# Editing a minibinder against a redoxin domain-containing protein

The target is a redoxin domain-containing protein from Hyphomicrobiales.

Target sequence: MAPDQRHDVHANAEQQAGDHRGKRGASLTAFAGKPVVVSLWASGCPSCRREMPMMAEAAAAPKDVTYLFVDQGERRAAIEAYLASQNLMLPNLLLDSRQDVARHYAMPGLPGTLSIGADGKLRSTHVGEISREALAAAISRLVAE

Starting binder: SNQFLFPGEDLKTGEPVQVPVDAATDLEFDPERLTLRVGDKTYRVPPERRESTARFVDIVRAA

This is the structural model for those sequences.
Amino acid sequence: MAPDQRHDVHANAEQQAGDHRGKRGASLTAFAGKPVVVSLWASGCPSCRREMPMMAEAAAAPKDVTYLFVDQGERRAAIEAYLASQNLMLPNLLLDSRQDVARHYAMPGLPGTLSIGADGKLRSTHVGEISREALAAAISRLVAE
Amino acid sequence: SNQFLFPGEDLKTGEPVQVPVDAATDLEFDPERLTLRVGDKTYRVPPERRESTARFVDIVRAA
């Protein structure tokens, strides 16, 4: 497992925000050894808002998987207002105001969920609201590798 | 509901926009021009999303 172009597919989001906590641009190396689930969402998206409590609950549970919440096309103030209004805490919350991550992964609509293996390679995408069952299935496939 | 946001680009400026769409929305994707018409407005689609946007339109219409 090497930090090459296969695993560095969201470098644009990292560059944009430096808010991948300003940590190294090989962002998936910070998550090495675990699969990653990426939530591409926006607070102005009703279907995104509908799934967010379930996603936050899943992300708070003990982990074989790392969750990233990459907000598309919004500024921090909008995100903070939404999360406060819902009493939600999202780990690994990243800003992608130019929607570079959605572009890079060819995600054509929000909400979108990316399943990335421990090697940093994209395994699958889900377009639209994801059910608890579909998320659990995606997690199971990632962990079983 | 079955609403999605299309993460598009303004046709003239290329600036990122977010466009709500659902099964009732009048959608027309032109894969040659890389444009998605949403009602009476038209947006740019990045080339990376040509094929996925075509599938997205089907997903939205079926939702």

Every structure and binding effect described here is a computational prediction, not a measurement.

## The binder's first strand and helix

Binder Phe4 rests against target Gly128. If we swap in Phe4 to Leu, does the binder hold on any differently?

Prediction: Yes, it loses much of its hold. No reliable bound arrangement emerges, which suggests that a smaller aliphatic side chain cannot replace the aromatic ring.

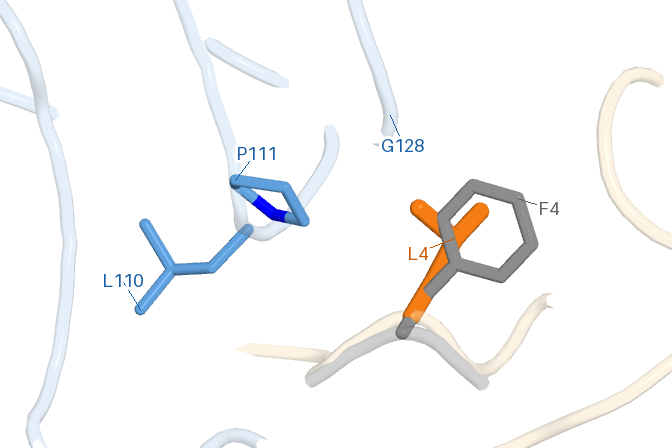
Phe4 to Leu, with the old side chain gray, the new one orange, and target Leu110, Pro111 and Gly128 blue. Throughout, dashed lines are the polar contacts of just the one model drawn; the text goes by what most predictions agree on, which may be fewer bonds.

Binder Gln3 touches target Pro46 and Ser47, Thr53 grazes target Pro108, and Arg55 has no steady partner. Suppose we introduce Gln3 to Gly, Thr53 to Met and Arg55 to Glu. What happens to binding?

Prediction: It likely improves, and this becomes the running best. Gly3 adds a backbone-to-backbone hydrogen bond with target Ser47, while Met53 and Glu55 meet target Pro108 and Val127, respectively. Binder Phe4 shifts onto target Ser47 and Pro111. Glycine's flexibility may help the loop settle, but no edit can be credited alone.

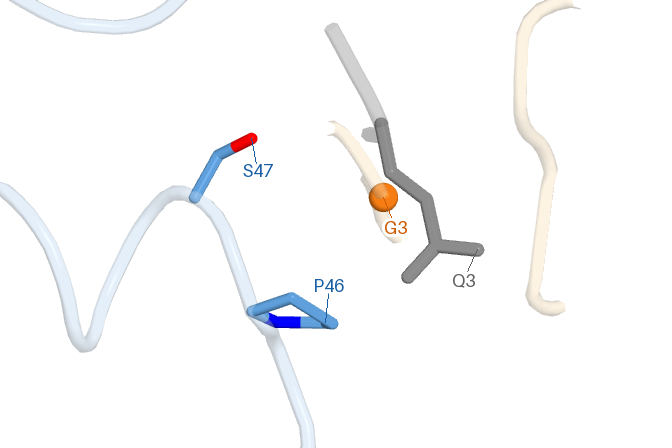
Gln3 to Gly beside target Pro46 and Ser47.

Binder Pro7 lies against target Gly109. Is Pro7 to Leu affinity-enhancing, affinity-reducing or neutral?

Prediction: Affinity-enhancing, and the edit joins the running best. Leu7 contacts target Pro108, Gly109 and Leu110 and forms a backbone hydrogen bond with that proline. Leucine supplies the backbone NH that proline lacks, so both bonding and nonpolar packing probably contribute.

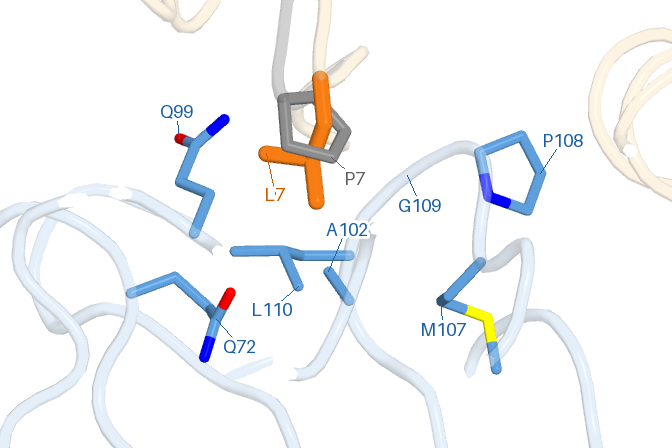
Pro7 to Leu beside target Pro108, Gly109 and Leu110.

Binder Met53 leans on target Pro108. Does Met53 to Val change the binder's hold?

Prediction: Not really, so Met53 stays. Valine reaches the same proline, suggesting that methionine's length is unnecessary.

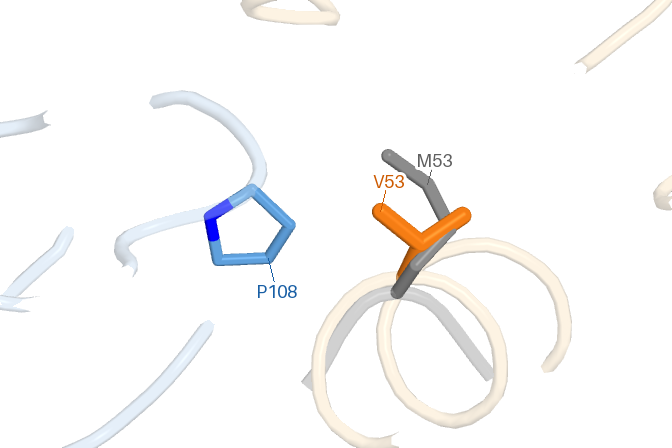
Met53 to Val beside target Pro108.

Binder Leu7 lies along target Pro108 through Leu110. What would Leu7 to Asn do to binding?

Prediction: It would probably weaken. Asn7 keeps the backbone bond and adds a hydrogen bond to target Met107's backbone, but loses target Leu110. Salt bridges to target Arg98 and Arg103 also disappear. Nonpolar packing seems worth more here than an extra polar bond.

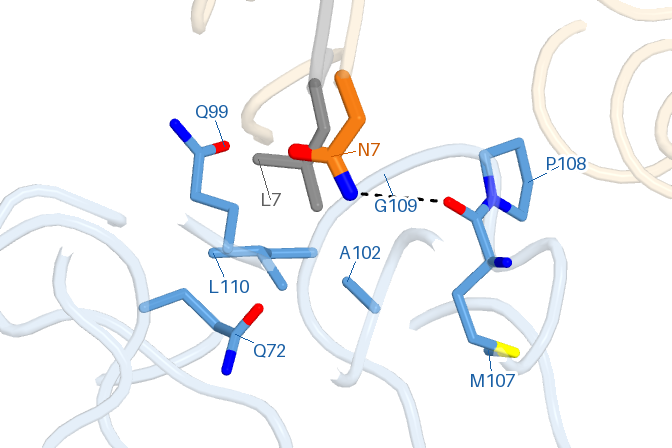
Leu7 to Asn near target Met107, Pro108 and Leu110.

## Around target Pro108 and the arginines

Binder Glu15 forms a salt bridge with target Arg98, Val17 brushes target Gln99, and Ser52 bonds to target Ala106's backbone and touches target Pro108. How would you classify Glu15 to Asp, Val17 to Ser and Ser52 to Leu together?

Prediction: Neutral, and none is kept. Asp15 loses the bridge, while Leu52 trades its hydrogen bond for broader packing that reaches target Thr125 and Val127. Gains and losses may cancel.

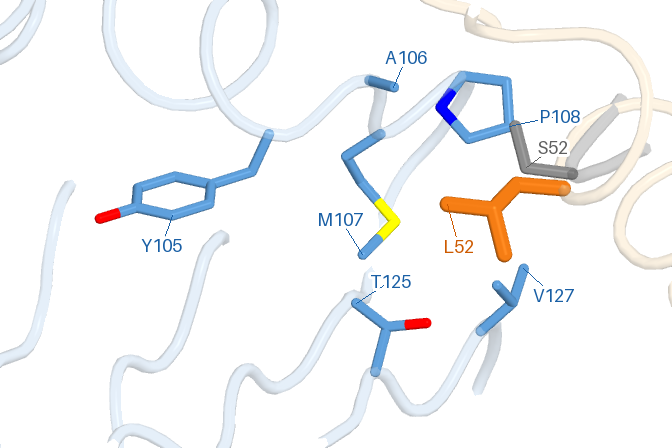
Ser52 to Leu near target Ala106, Pro108, Thr125 and Val127.

Binder Phe4 sits against target Ser47 and Pro111, while Val17 and Glu48 skim target Gln99 and Ala106. With Phe4 to Tyr, Val17 to Gly and Glu48 to Phe, is the hold any different?

Prediction: Yes, it loosens. Tyr4 keeps the ring's contacts, Gly17's backbone bonds to target Gln99, and Phe48 meets target Arg103 and Ala106. Binder Glu9 loses its salt bridge. The added hydroxyl or a more flexible strand could be costly, but the contacts do not settle the cause.

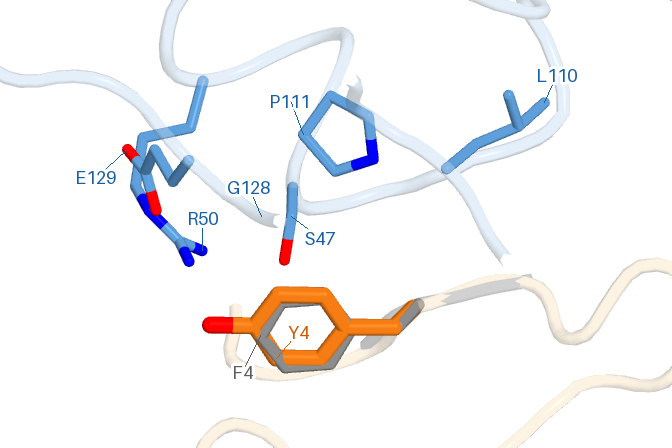
Phe4 to Tyr near target Ser47, Pro111 and Gly128.

Binder Phe56, on the helix, covers target Pro108, Gly109 and Val127. Suppose we make Phe56 to Met. What follows?

Prediction: Binding probably weakens. Met56 touches the same residues, though binder Glu15 and Pro16 lose their contacts. A broad, rigid ring may cover this nonpolar patch better than a flexible chain.

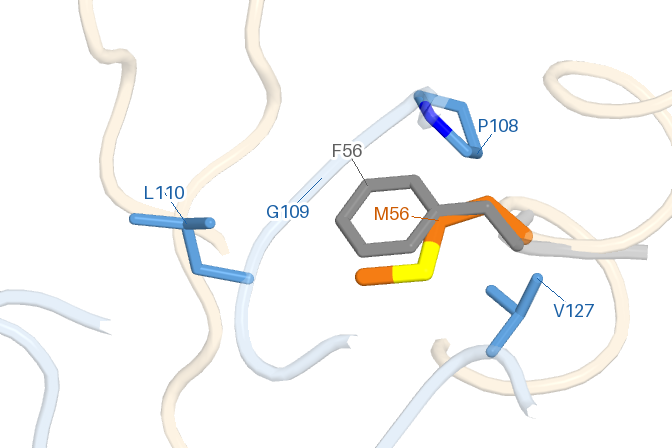
Phe56 to Met beside target Pro108, Gly109 and Val127.

Binder Glu9 pairs with target Arg103, Glu48 hardly reaches target Ala106, and Ile59 rests on target Val127. Do Glu9 to Asp, Glu48 to Tyr and Ile59 to Met together enhance affinity, reduce it or leave it alone?

Prediction: They reduce it greatly. The variant has no dependable placement on the target, so contacts cannot show which edit is responsible.

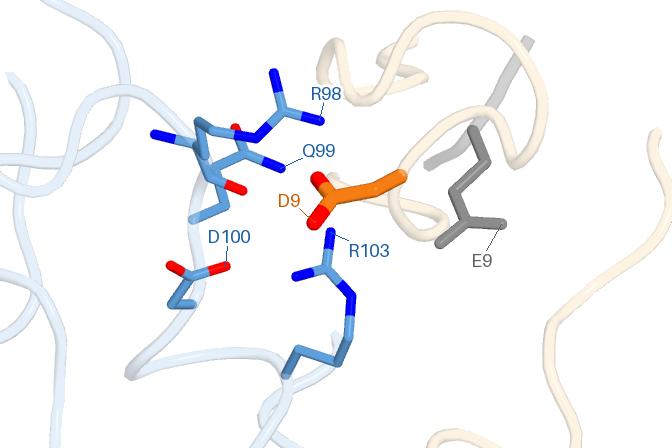
Glu9 to Asp, overlaid on the earlier pose, near target Arg98 and Arg103.

Binder Gly3 bonds to target Ser47, Leu7 lines target Pro108 through Leu110, and Met53 touches target Pro108. If we swap in Gly3 to Asp, Leu7 to Gln and Met53 to Ala, does the hold change?

Prediction: Yes, it weakens. Asp3 keeps the backbone bonds and Gln7 gains a hydrogen bond to target Gln72, but Ala53 scarcely reaches the proline. As with asparagine, polarity at binder position 7 may be unfavorable, although this variant does not isolate it.

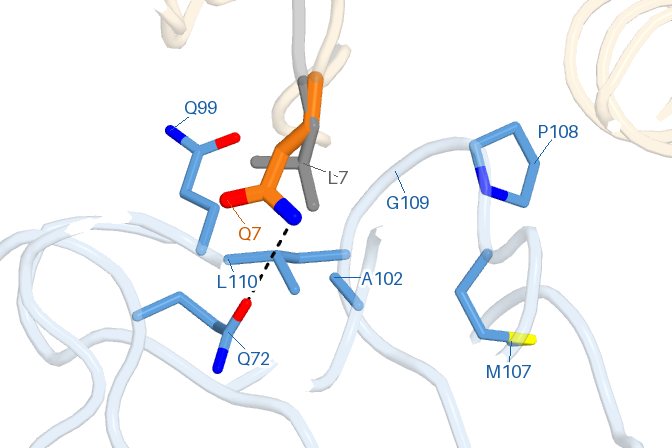
Leu7 to Gln near target Gln72, Gln99 and Leu110.

Binder Leu36 has no steady target contact, while Met53 and Glu55 touch target Pro108 and Val127. What would happen with Leu36 to Val, Met53 to Ser and Glu55 to Ile?

Prediction: Probably little change, and the running best stands. Both helix contacts fade and both salt bridges to the target arginines vanish, suggesting that none is essential.

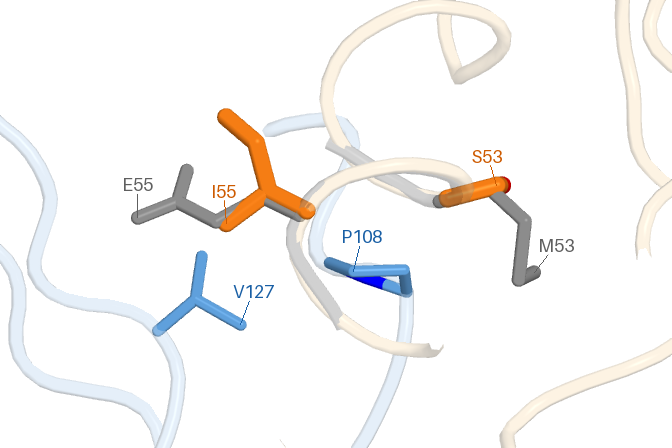
Glu55 to Ile and Met53 to Ser beside target Pro108 and Val127.

Consider binder Met53 on target Pro108 again. How would you classify Met53 to Leu?

Prediction: Neutral, so it is not kept. Leucine preserves the contact, as valine does, and the position appears tolerant of different shapes.

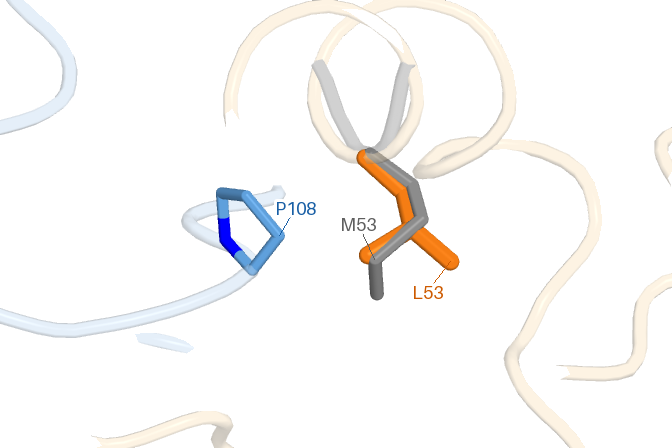
Met53 to Leu beside target Pro108.

Binder Gly8 grazes target Gln99, Glu9 pairs with target Arg103, and Glu55 meets target Val127. Do Gly8 to Leu, Glu9 to Gln and Glu55 to Gln alter the hold?

Prediction: Yes, the binder holds less well. None of the new residues makes a firm contact, and binder Glu15 and Pro16 disengage. Since other variants shed similar contacts harmlessly, bulk at binder position 8 is a plausible but unproven cause.

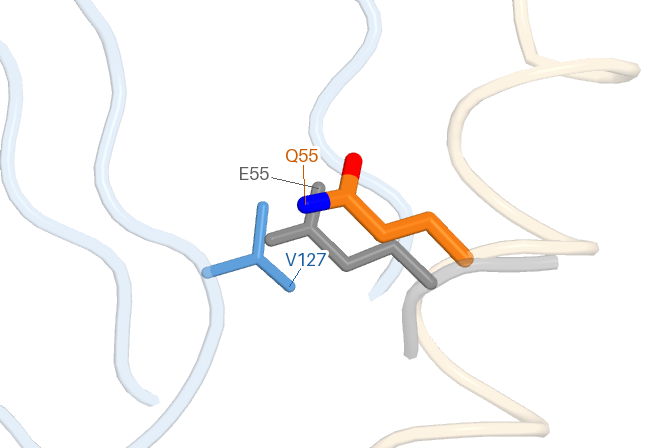
Glu55 to Gln beside target Val127.

## The binder's N-terminus and neighboring strands

Binder Ser1 bonds through its backbone to target Arg50, Phe4 meets target Ser47 and Pro111, and Phe56 covers the patch around target Pro108. Suppose we introduce Ser1 to Gln, Phe4 to His and Phe56 to Leu. How does binding respond?

Prediction: It probably weakens sharply, leaving no well-defined complex. Replacing both phenylalanines is the likely reason, given the single edits at those positions.

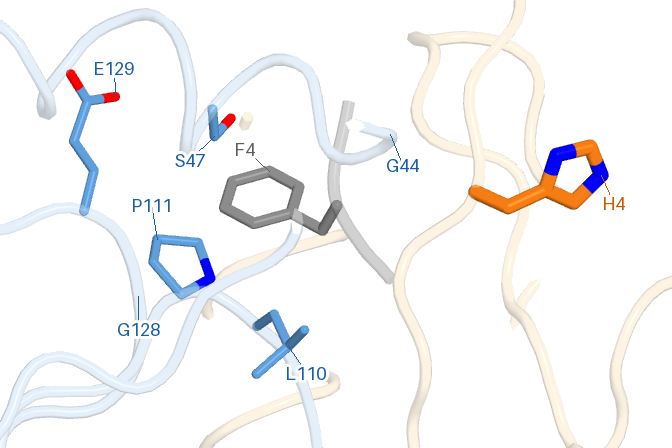
Phe4 to His, overlaid on the earlier pose, near target Ser47 and Pro111.

Take binder Phe4 alone, against target Ser47 and Pro111. Is Phe4 to Lys enhancing, reducing or neutral?

Prediction: Strongly affinity-reducing. The binder cannot be placed with confidence, presumably because a flexible, charged chain is a poor substitute for a flat, nonpolar ring.

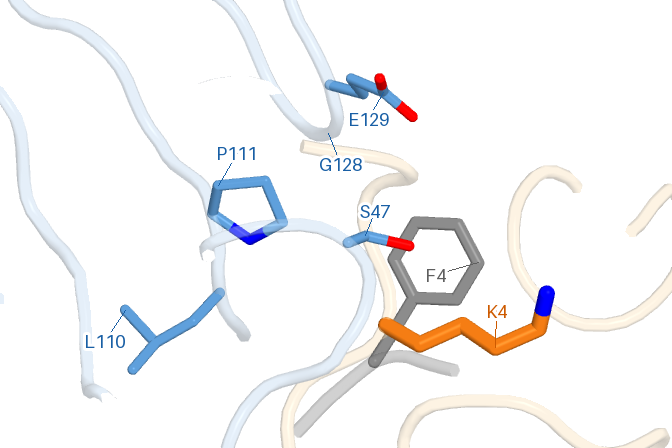
Phe4 to Lys, overlaid on the earlier pose, near target Ser47 and Pro111.

Binder Gly3 bonds to target Ser47, Gln18 bonds to target Gln72 and Gln99, and Glu48 brushes target Ala106. Does the hold change with Gly3 to Leu, Gln18 to Lys and Glu48 to Arg?

Prediction: Yes, it slackens. Lys18 and Arg48 find hydrogen bonds to the target backbone, but Leu3 takes over target Pro111 and binder Phe4 moves to target Gly44. Displacing the ring may outweigh the new bonds.

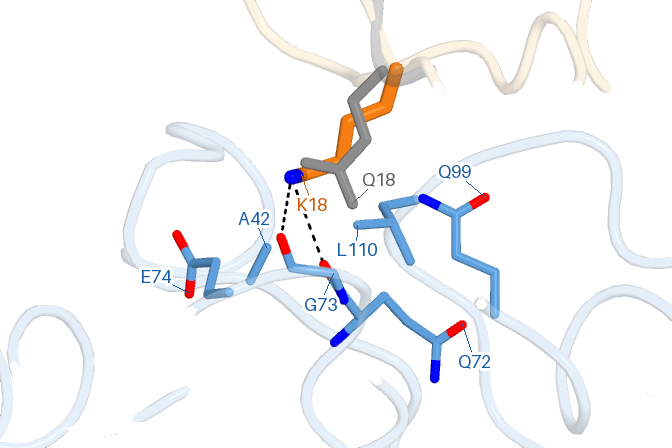
Gln18 to Lys near target Gln72, Gly73 and Gln99.

Binder Gln18 bonds to those two target glutamines, Ser52 bonds to target Ala106, and Phe56 covers target Pro108, Gly109 and Val127. What would Gln18 to Met, Ser52 to Gly and Phe56 to Leu do?

Prediction: Binding would probably fall steeply. No trustworthy complex emerges. Lost hydrogen bonding, a helix loosened by glycine and the missing ring could all contribute.

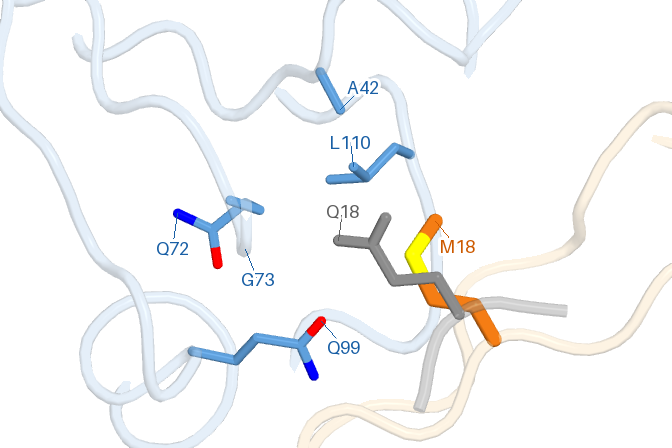
Gln18 to Met, overlaid on the earlier pose, near target Gln72 and Gln99.

Binder Gly3 bonds to target Ser47, Leu5 contacts target Cys45 and Leu110, and Glu9 pairs with target Arg103. How would you classify Gly3 to Ser, Leu5 to Lys and Glu9 to Gln together?

Prediction: Neutral, and none is carried forward. Gln9 loses the bridge, but Ser3 and Lys5 preserve the backbone bonds to target Ser47 and Leu110. Lys5 also retains leucine's packing, perhaps through its hydrocarbon stem.

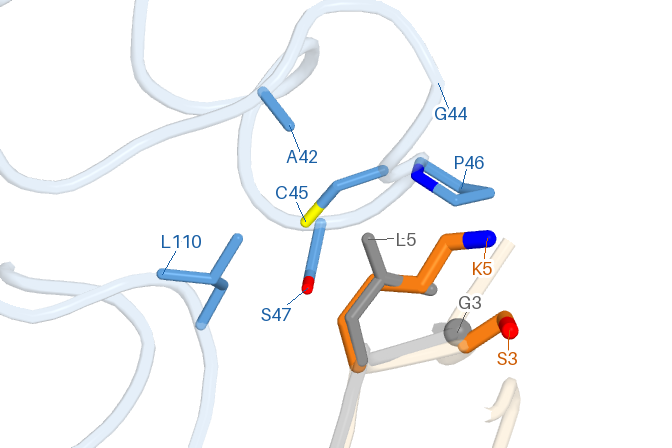
Leu5 to Lys and Gly3 to Ser near target Cys45, Ser47 and Leu110.

Binder Asn2 hydrogen-bonds to target Arg50. If we swap in Asn2 to Gln, is the hold different?

Prediction: Not really, so Asn2 stays. Gln2 simply lies against the arginine, suggesting that the hydrogen bond adds little.

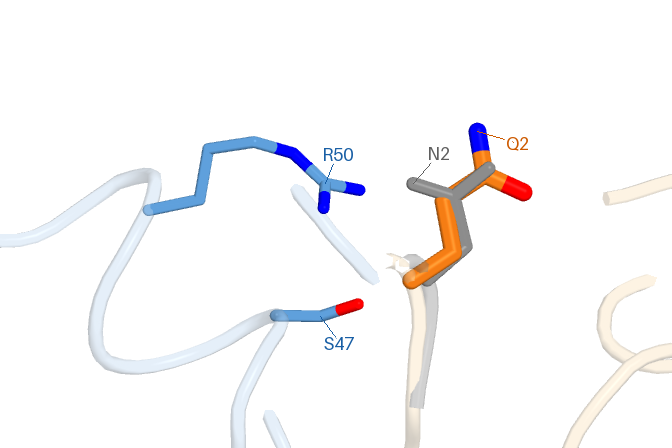
Asn2 to Gln beside target Ser47 and Arg50.

## The whole interface

The overall best carries Gln3 to Gly, Pro7 to Leu, Thr53 to Met and Arg55 to Glu. It is predicted to bind far better than the starting design, with a confidently modelled interface.

Final binder: SNGFLFLGEDLKTGEPVQVPVDAATDLEFDPERLTLRVGDKTYRVPPERRESMAEFVDIVRAA

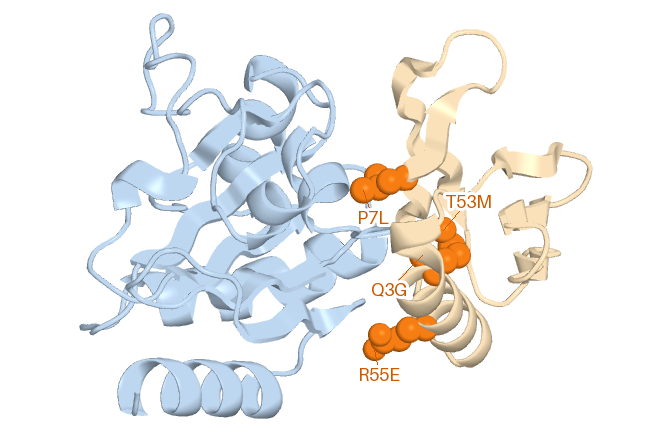
The final complex, with the target pale blue, the binder pale orange and the changed side chains as orange spheres.

The predictions favor a binder whose backbone at positions 3, 5 and 7 hydrogen-bonds to target Ser47, Leu110 and Pro108, respectively. Three nonpolar binder side chains have the clearest support: Phe4 against target Ser47 and Pro111, Leu7 along target Pro108 through Leu110, and Phe56 over target Pro108, Gly109 and Val127. Binder Gly8, Gln18 and Ile59 are prudent to retain, though they are tested only alongside other edits.

Binder positions 2 and 53 appear more forgiving, and the salt bridges to target Arg98 and Arg103 seem dispensable. The predictions disfavor replacing either of those phenylalanines, putting a polar side chain at position 7, or giving up this central packing for extra hydrogen bonds.